# Mutations in a minibinder against stage V sporulation protein G

The target is stage V sporulation protein G from Bacillota, and the sequence used may be one domain of it. Its binding site consists mainly of strands and loops, bordered by a helix.

Target sequence: MEFKAEIKKTFTGPDKLRAVCSVILDDCFLVKNVRVVEGEKGLFVSLPSRRNVKGEWVEHCFPMTKELRAKLSAAVLEAYEAAVQNEAAAVS

Starting minibinder, 68 residues: GSYLKSPAEKEMVAMAAFQNARMELIDEGASKEEIFDYAMAQLEENFGAKSARAVRPYVREIIDSVLQ

Modelled complex:
């Protein structure tokens, strides 16, 4: 399974949210609202979730193996780093 | 300065830490408490003890919802 990440928006504010992105699986399935969150020791990749009408957390989708999660996270973080680098160049 | 100020930010950080902890421990038959402890350790390492303490109730709520 191949992953392609598309960064929709990056953030530089006081919050720990750094990006919202989409992930495309095998060029034919789209997962929206994947997030990049900044910690002091690195970045986290978060899969989409919501609260239901009862106030309970529900995950929409997520990788079920360590290997698949690692591939998804790597694709997202690589795209994020490129997007930040391009934005830095554009501001100069 | 600012760190984890809003409930929405705390929920976001809590969900990310939970998802990471669950996957790191998926092959070990980890209990809810082991997943919780791992997530809290990651939060402390990445955001400091004060912020981790503030996020702790959000992690508990997520685990109770997701790992029923």

Binder helix 1 runs across the site, from target K16 and V37 to target K66 and R69. Helix 2 meets target residues E38 to K41 and F44, while helix 3 lies against target W57. All structures and binding effects described here come from computation rather than measurement. Each trial mutates the best design so far, called the reference, and is compared with it.

## Trial 1: A16I, M23S, D27Y, E61K

The predicted verdict on A16I, M23S, D27Y and E61K is detrimental. The variant has no reliable placement. In the reference, binder A16 touches target F44, M23 rests on target M64, T65 and R69, D27 grazes target K66, and E61 pairs with target R51. Serine probably sacrifices packing and lysine may repel R51, but the effects cannot be separated.

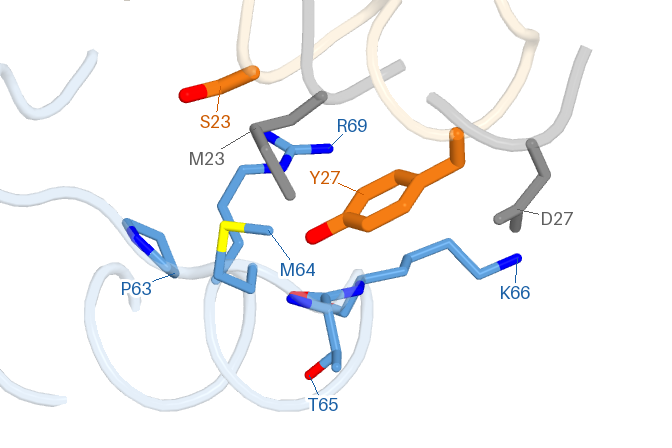
Binder M23S and D27Y near target P63, M64, T65, K66 and R69, with old side chains gray, new ones orange and target residues blue. These views use one predicted model apiece and draw its polar contacts as dashes; the text counts only contacts that most of the models share.

## Trial 2: E9D, A17V, S65Q, V66L

Checked in silico, E9D, A17V, S65Q and V66L look like a large upgrade. Binder V17 reaches target F44, where alanine had no steady contact, and L66 adds target E59 to its packing on W57. Q65 preserves serine's contacts with target E56 and W57. D9 stays near target D15 but loses its packing there and the hydrogen bond to the K16 backbone. Binder R22 and M23 also shed some packing. Added nonpolar contact plausibly outweighs these losses, and the variant becomes the reference.

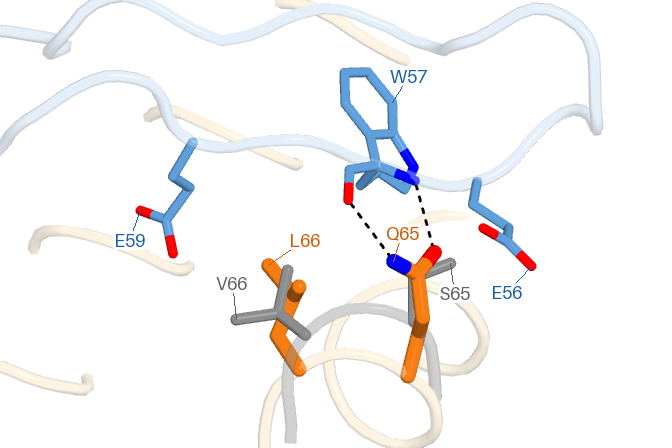
Binder S65Q and V66L beside target E56, W57 and E59.

## Trial 3: F18W, E45L

With F18W and E45L, predicted binding goes down sharply. In the reference, binder F18 only brushes target E59, and E45 lies against target K41. The variant yields no dependable complex, so a poorly fitting indole and the loss of an acid near lysine remain conjectures. Neither mutation is kept.

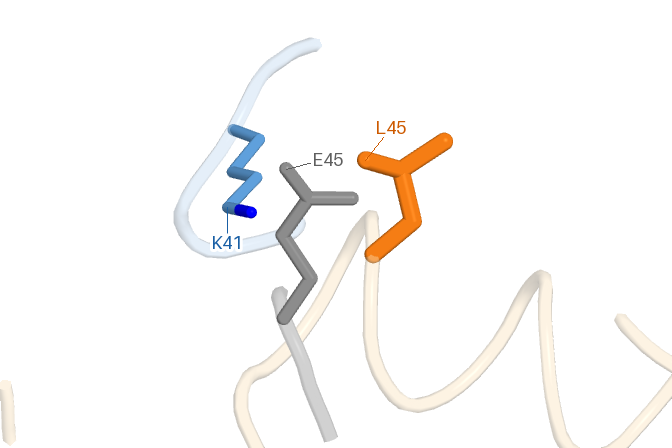
Binder E45L beside target K41.

## Trial 4: P7R, D37N

The predicted affinity class for P7R and D37N is improved. Binder P7 has no steady target contact, whereas R7 approaches the like-charged target R51. Position 37, in helix 2, stays off the interface. Binder R22 regains packing on target F62, but the mutated residues' own contacts do not explain the gain. Both mutations are carried forward.

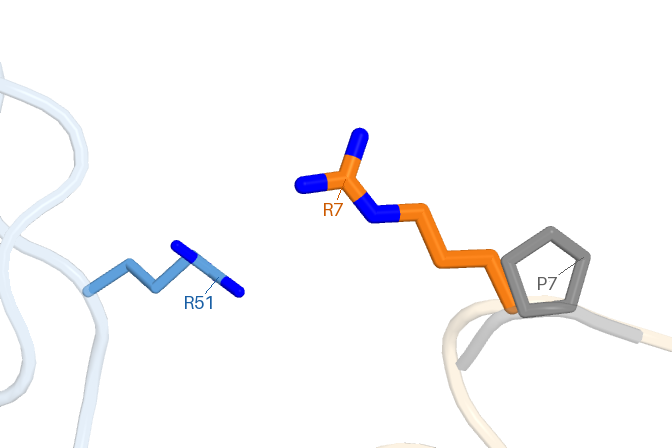
Binder P7R near target R51.

## Trial 5: G1S, L66I

The G1S and L66I variant is predicted to be beneficial. The binder's N-terminal residue loses a glancing contact with target E40. I66 packs against target W57 and E59 as leucine does, while binder Q65 stops packing against W57. The branched isoleucine may fit better, although the contacts show no clear cause. This variant becomes the reference.

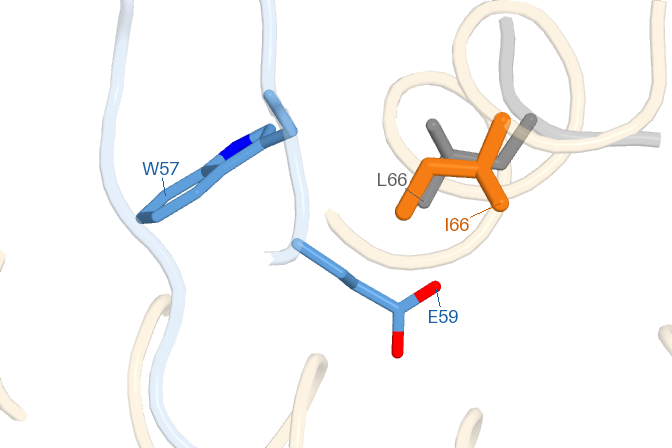
Binder L66I beside target W57 and E59.

## Trial 6: K10R, V55I

In silico, K10R and V55I look like a downgrade. Neither binder position, in helices 1 and 3 respectively, steadily touches the target before or after. Packing on target W57 shifts from binder I66 to Q65, suggesting that even conservative changes outside the interface can reposition helix 3. The reference stands.

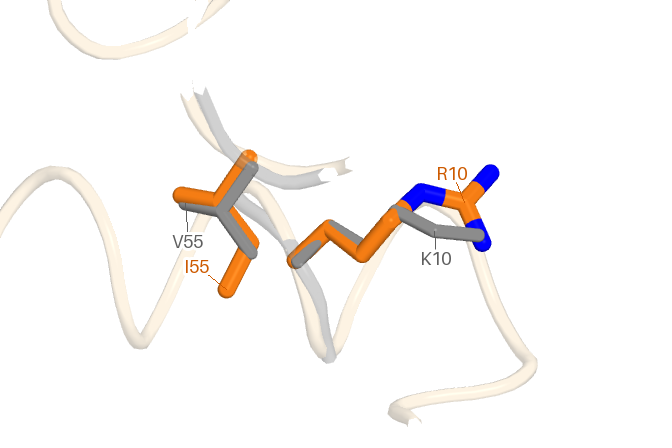
Binder K10R and V55I, with no target residue close enough to draw.

## Trial 7: M15N, V17L, N20M, Q65H

Modelled binding falls steeply with M15N, V17L, N20M and Q65H. In the reference, binder M15 covers target S49 and W57, V17 and N20 touch target F44, and N20 hydrogen-bonds to target R69. Binder Q65 engages target E56 and the W57 backbone. The variant's placement is uncertain, but N15 offers less nonpolar surface and M20 lacks the hydrogen-bonding amide, either of which could hurt. The set is discarded.

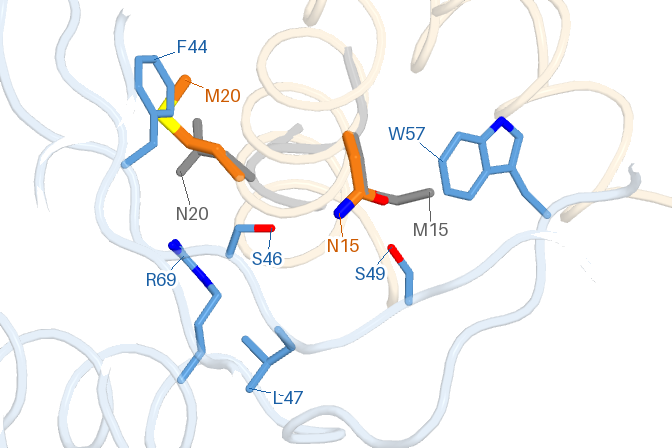
Binder M15N and N20M, laid onto the reference pose, near target F44, S49, W57 and R69.

## Trial 8: N20E, A30P

For N20E and A30P, expected affinity is compromised. Binder E20 still touches target F44 but loses the hydrogen bond to target R69, and forms no salt bridge despite the opposite charges. Binder loop position 30 has no steady contact in either form. Asparagine's shorter reach may suit this spot, though proline could also disturb the loop. Neither mutation is retained.

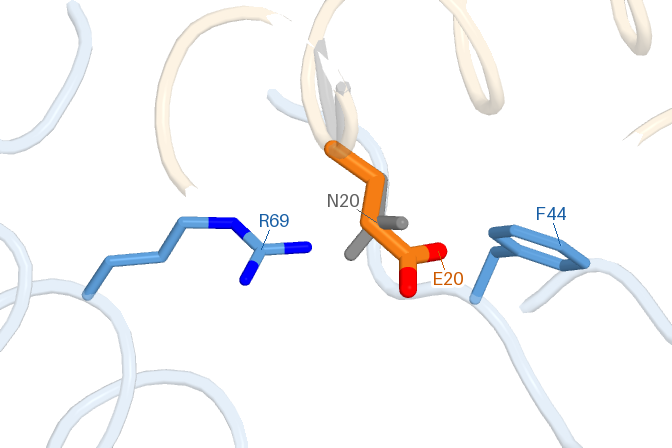
Binder N20E beside target F44 and R69.

## Trial 9: N20E, L43A

The computed verdict on N20E with L43A is strongly detrimental. Binder E20 again keeps target F44 and loses R69. Position 43 has no steady target contact, yet binder A16 leaves target V37, E24 loses its salt bridge to target R69, and N46 stops packing against target K41. New contacts from binder E11 and E45 to target R51 and K41 do not compensate. The larger drop than in trial 8 suggests that L43 supports the binder's fold. The reference is unchanged.

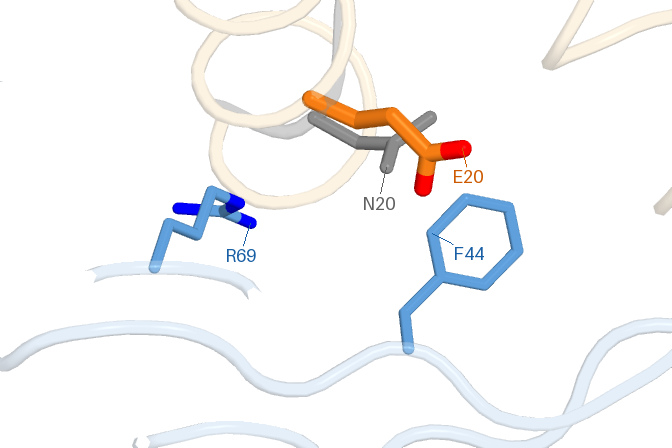
Binder N20E with target F44 and R69.

## Trial 10: E11Q, M12E, I26M, E61Q

Checked computationally, E11Q, M12E, I26M and E61Q look like a major downgrade. Neutral Q11 and Q61 give up the binder's salt bridges to target R51, although Q11 still touches target W57. E12 trades methionine's packing on target K16, L17 and V37 for a salt bridge with R35. M26 and its neighbours gain contact with target K66, while contacts with target F62, M64 and R69 are lost. The new ion pair apparently cannot repay the combined cost, and the variant is dropped.

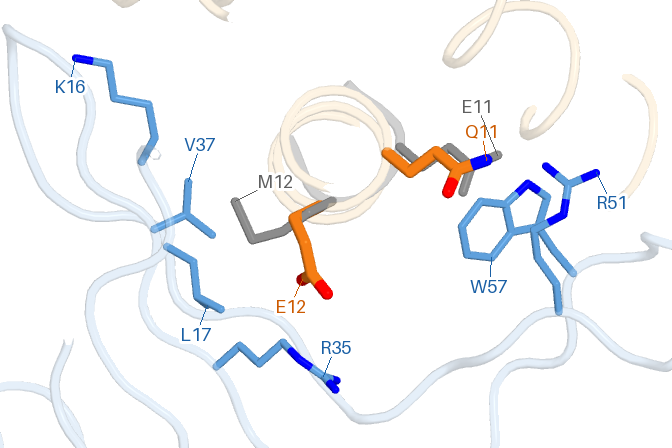
Binder M12E and E11Q near target K16, L17, R35, V37, R51 and W57.

## Trial 11: A16L, I62V

With A16L and I62V, computed binding goes far down. Binder A16 sits against target V37 in the reference, and I62 against target W57. No trustworthy arrangement emerges for the variant. Leucine may crowd a space suited to a methyl group, while valine offers the indole less surface. Both mutations are set aside.

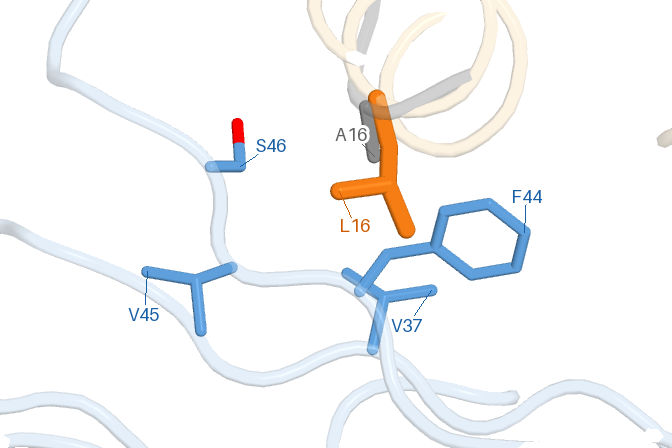
Binder A16L, laid onto the reference pose, near target V37, F44, V45 and S46.

## Trial 12: D9Q, E11M, A16I, E61D

Predicted affinity for D9Q, E11M, A16I and E61D is severely compromised. In the reference, binder D9 touches target D15, A16 touches target V37, and E11 and E61 pair with target R51. The new contacts are unresolved. Methionine removes a charge, aspartate shortens the reach toward R51, and isoleucine adds bulk against the strands, so several causes are plausible. The reference stays.

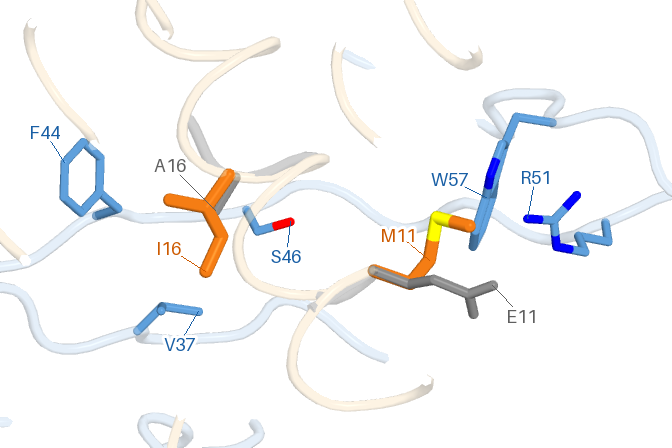
Binder A16I and E11M, laid onto the reference pose, near target V37, F44, S46, R51 and W57.

## Trial 13: D9Q, I62V

The D9Q and I62V variant is predicted to be highly detrimental. Binder Q9 still touches target D15, now without charge repulsion, and V62 still touches target W57, so the local contacts explain little. Elsewhere, W57 packing passes from binder I66 to Q65, and binder E24 loses its salt bridge to target R69. Target K41 gains a salt bridge with binder E45 but loses packing from N46. The binder may be seated differently, and neither mutation is kept.

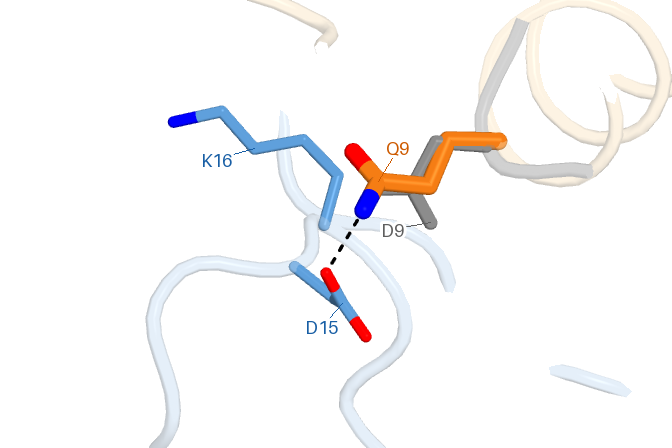
Binder D9Q beside target D15 and K16.

## Trial 14: E11F, R22L, M23Y, I62Y

In silico, E11F, R22L, M23Y and I62Y appear to be a severe downgrade. In the reference, binder E11 and R22 form salt bridges with target R51 and E59, M23 lies on target M64, T65 and R69, and I62 meets target W57. The variant cannot be placed with confidence. Removing those charges while adding rigid aromatic rings probably spoils both pairing and fit. The reference stands.

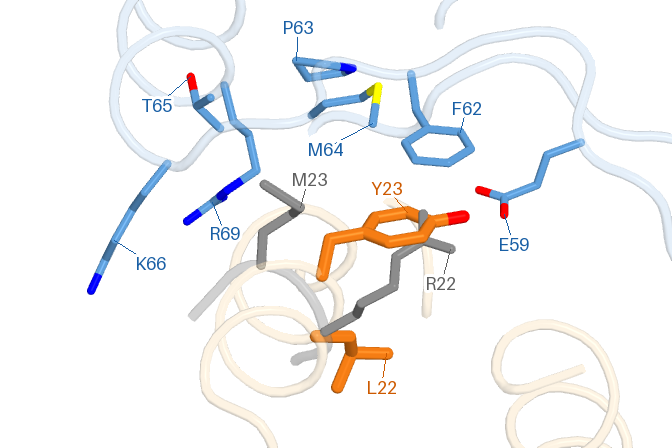
Binder M23Y and R22L, laid onto the reference pose, near target E59, F62, M64, T65 and R69.

## Trial 15: N46W, F47L

Expected binding drops greatly with N46W and F47L. In the reference, binder N46 packs against target G39, K41 and F44 and hydrogen-bonds to the E40 and K41 backbone. Binder F47 covers target K16, E38, G39 and F44. The variant's geometry is uncertain, but tryptophan may be too large for this close approach and leucine too small to replace the ring. Both are discarded.

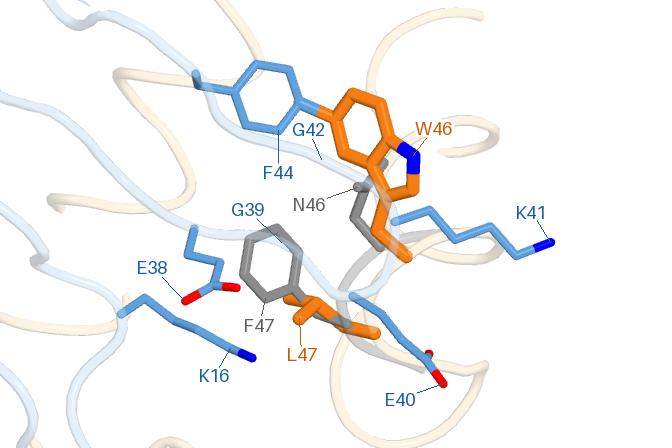
Binder N46W and F47L near target K16, E38 to G42, and F44.

## Trial 16: Q19D, E61K

The modelled affinity class for Q19D and E61K is heavily compromised. In the reference, binder Q19 hydrogen-bonds to target S46, E59 and the L47 backbone, while E61 pairs with target R51. No reliable complex is obtained. Aspartate lacks glutamine's reach and hydrogen-bond donor, and both mutations could bring like charges together. Neither is carried forward.

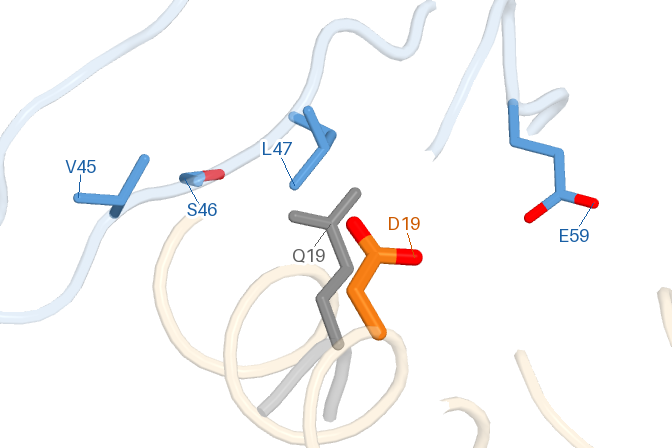
Binder Q19D near target V45, S46, L47 and E59.

## Trial 17: M15R, I26L

The predicted verdict on M15R and I26L is strongly detrimental. Binder M15 rests on target S49 and W57 in the reference, whereas I26 only skims target M64 and K66. The variant's binding mode is unresolved. A charge forced into methionine's packing site is the likelier cause, although it is not tested alone. The reference is retained.

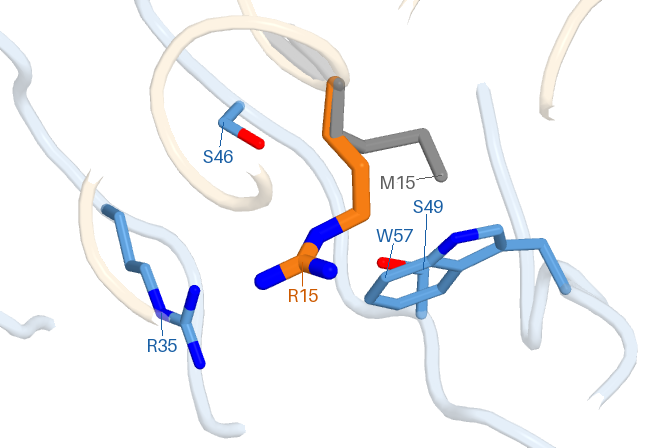
Binder M15R, laid onto the reference pose, near target R35, S46, S49 and W57.

## The final design and what the target favors

The best design is that of trial 5, which is predicted to bind far better than the start. It carries G1S, P7R, E9D, A17V, D37N, S65Q and V66I.

Final sequence: SSYLKSRADKEMVAMAVFQNARMELIDEGASKEEIFNYAMAQLEENFGAKSARAVRPYVREIIDQILQ

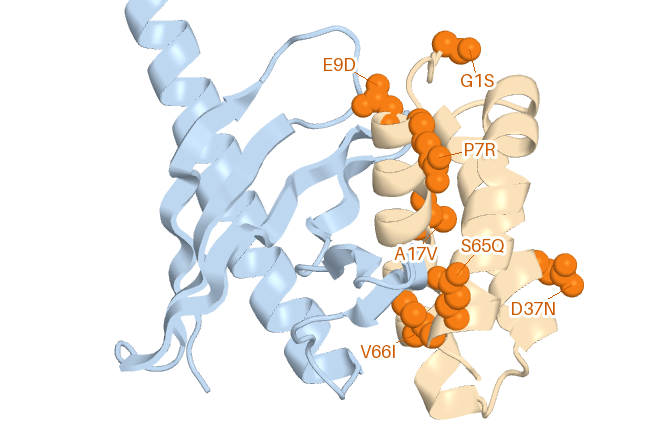
The final complex, with the target pale blue, the binder pale orange and side chains that differ from the start as orange spheres.

Because every trial combines mutations, preferences at single positions are inferences. The predictions favor closely fitted nonpolar side chains along binder helix 1: methionines at 12, 15 and 23, a small alanine at 16 against target V37, and valine at 17 against target F44. Around target W57, they favor isoleucines at binder positions 62 and 66, with Q65 bonding to the target backbone. In helix 2, the amide of N46 and the ring of F47 hold the region around target G39.

The favored polar pattern places binder amides Q19 and N20 against target S46, E59 and R69. Binder glutamates 11 and 61 face target R51, R22 faces target E59, and E24 faces target K66 and R69.

The predictions disfavor variants that enlarge binder A16, make the interface methionines polar or charged, turn Q19 or N20 into acids, remove the acids facing target R51, or replace N46 and F47 together. Variants that trim binder L43 or I62 also fare poorly, so side chains that may position the helices deserve care alongside those that bond to the target.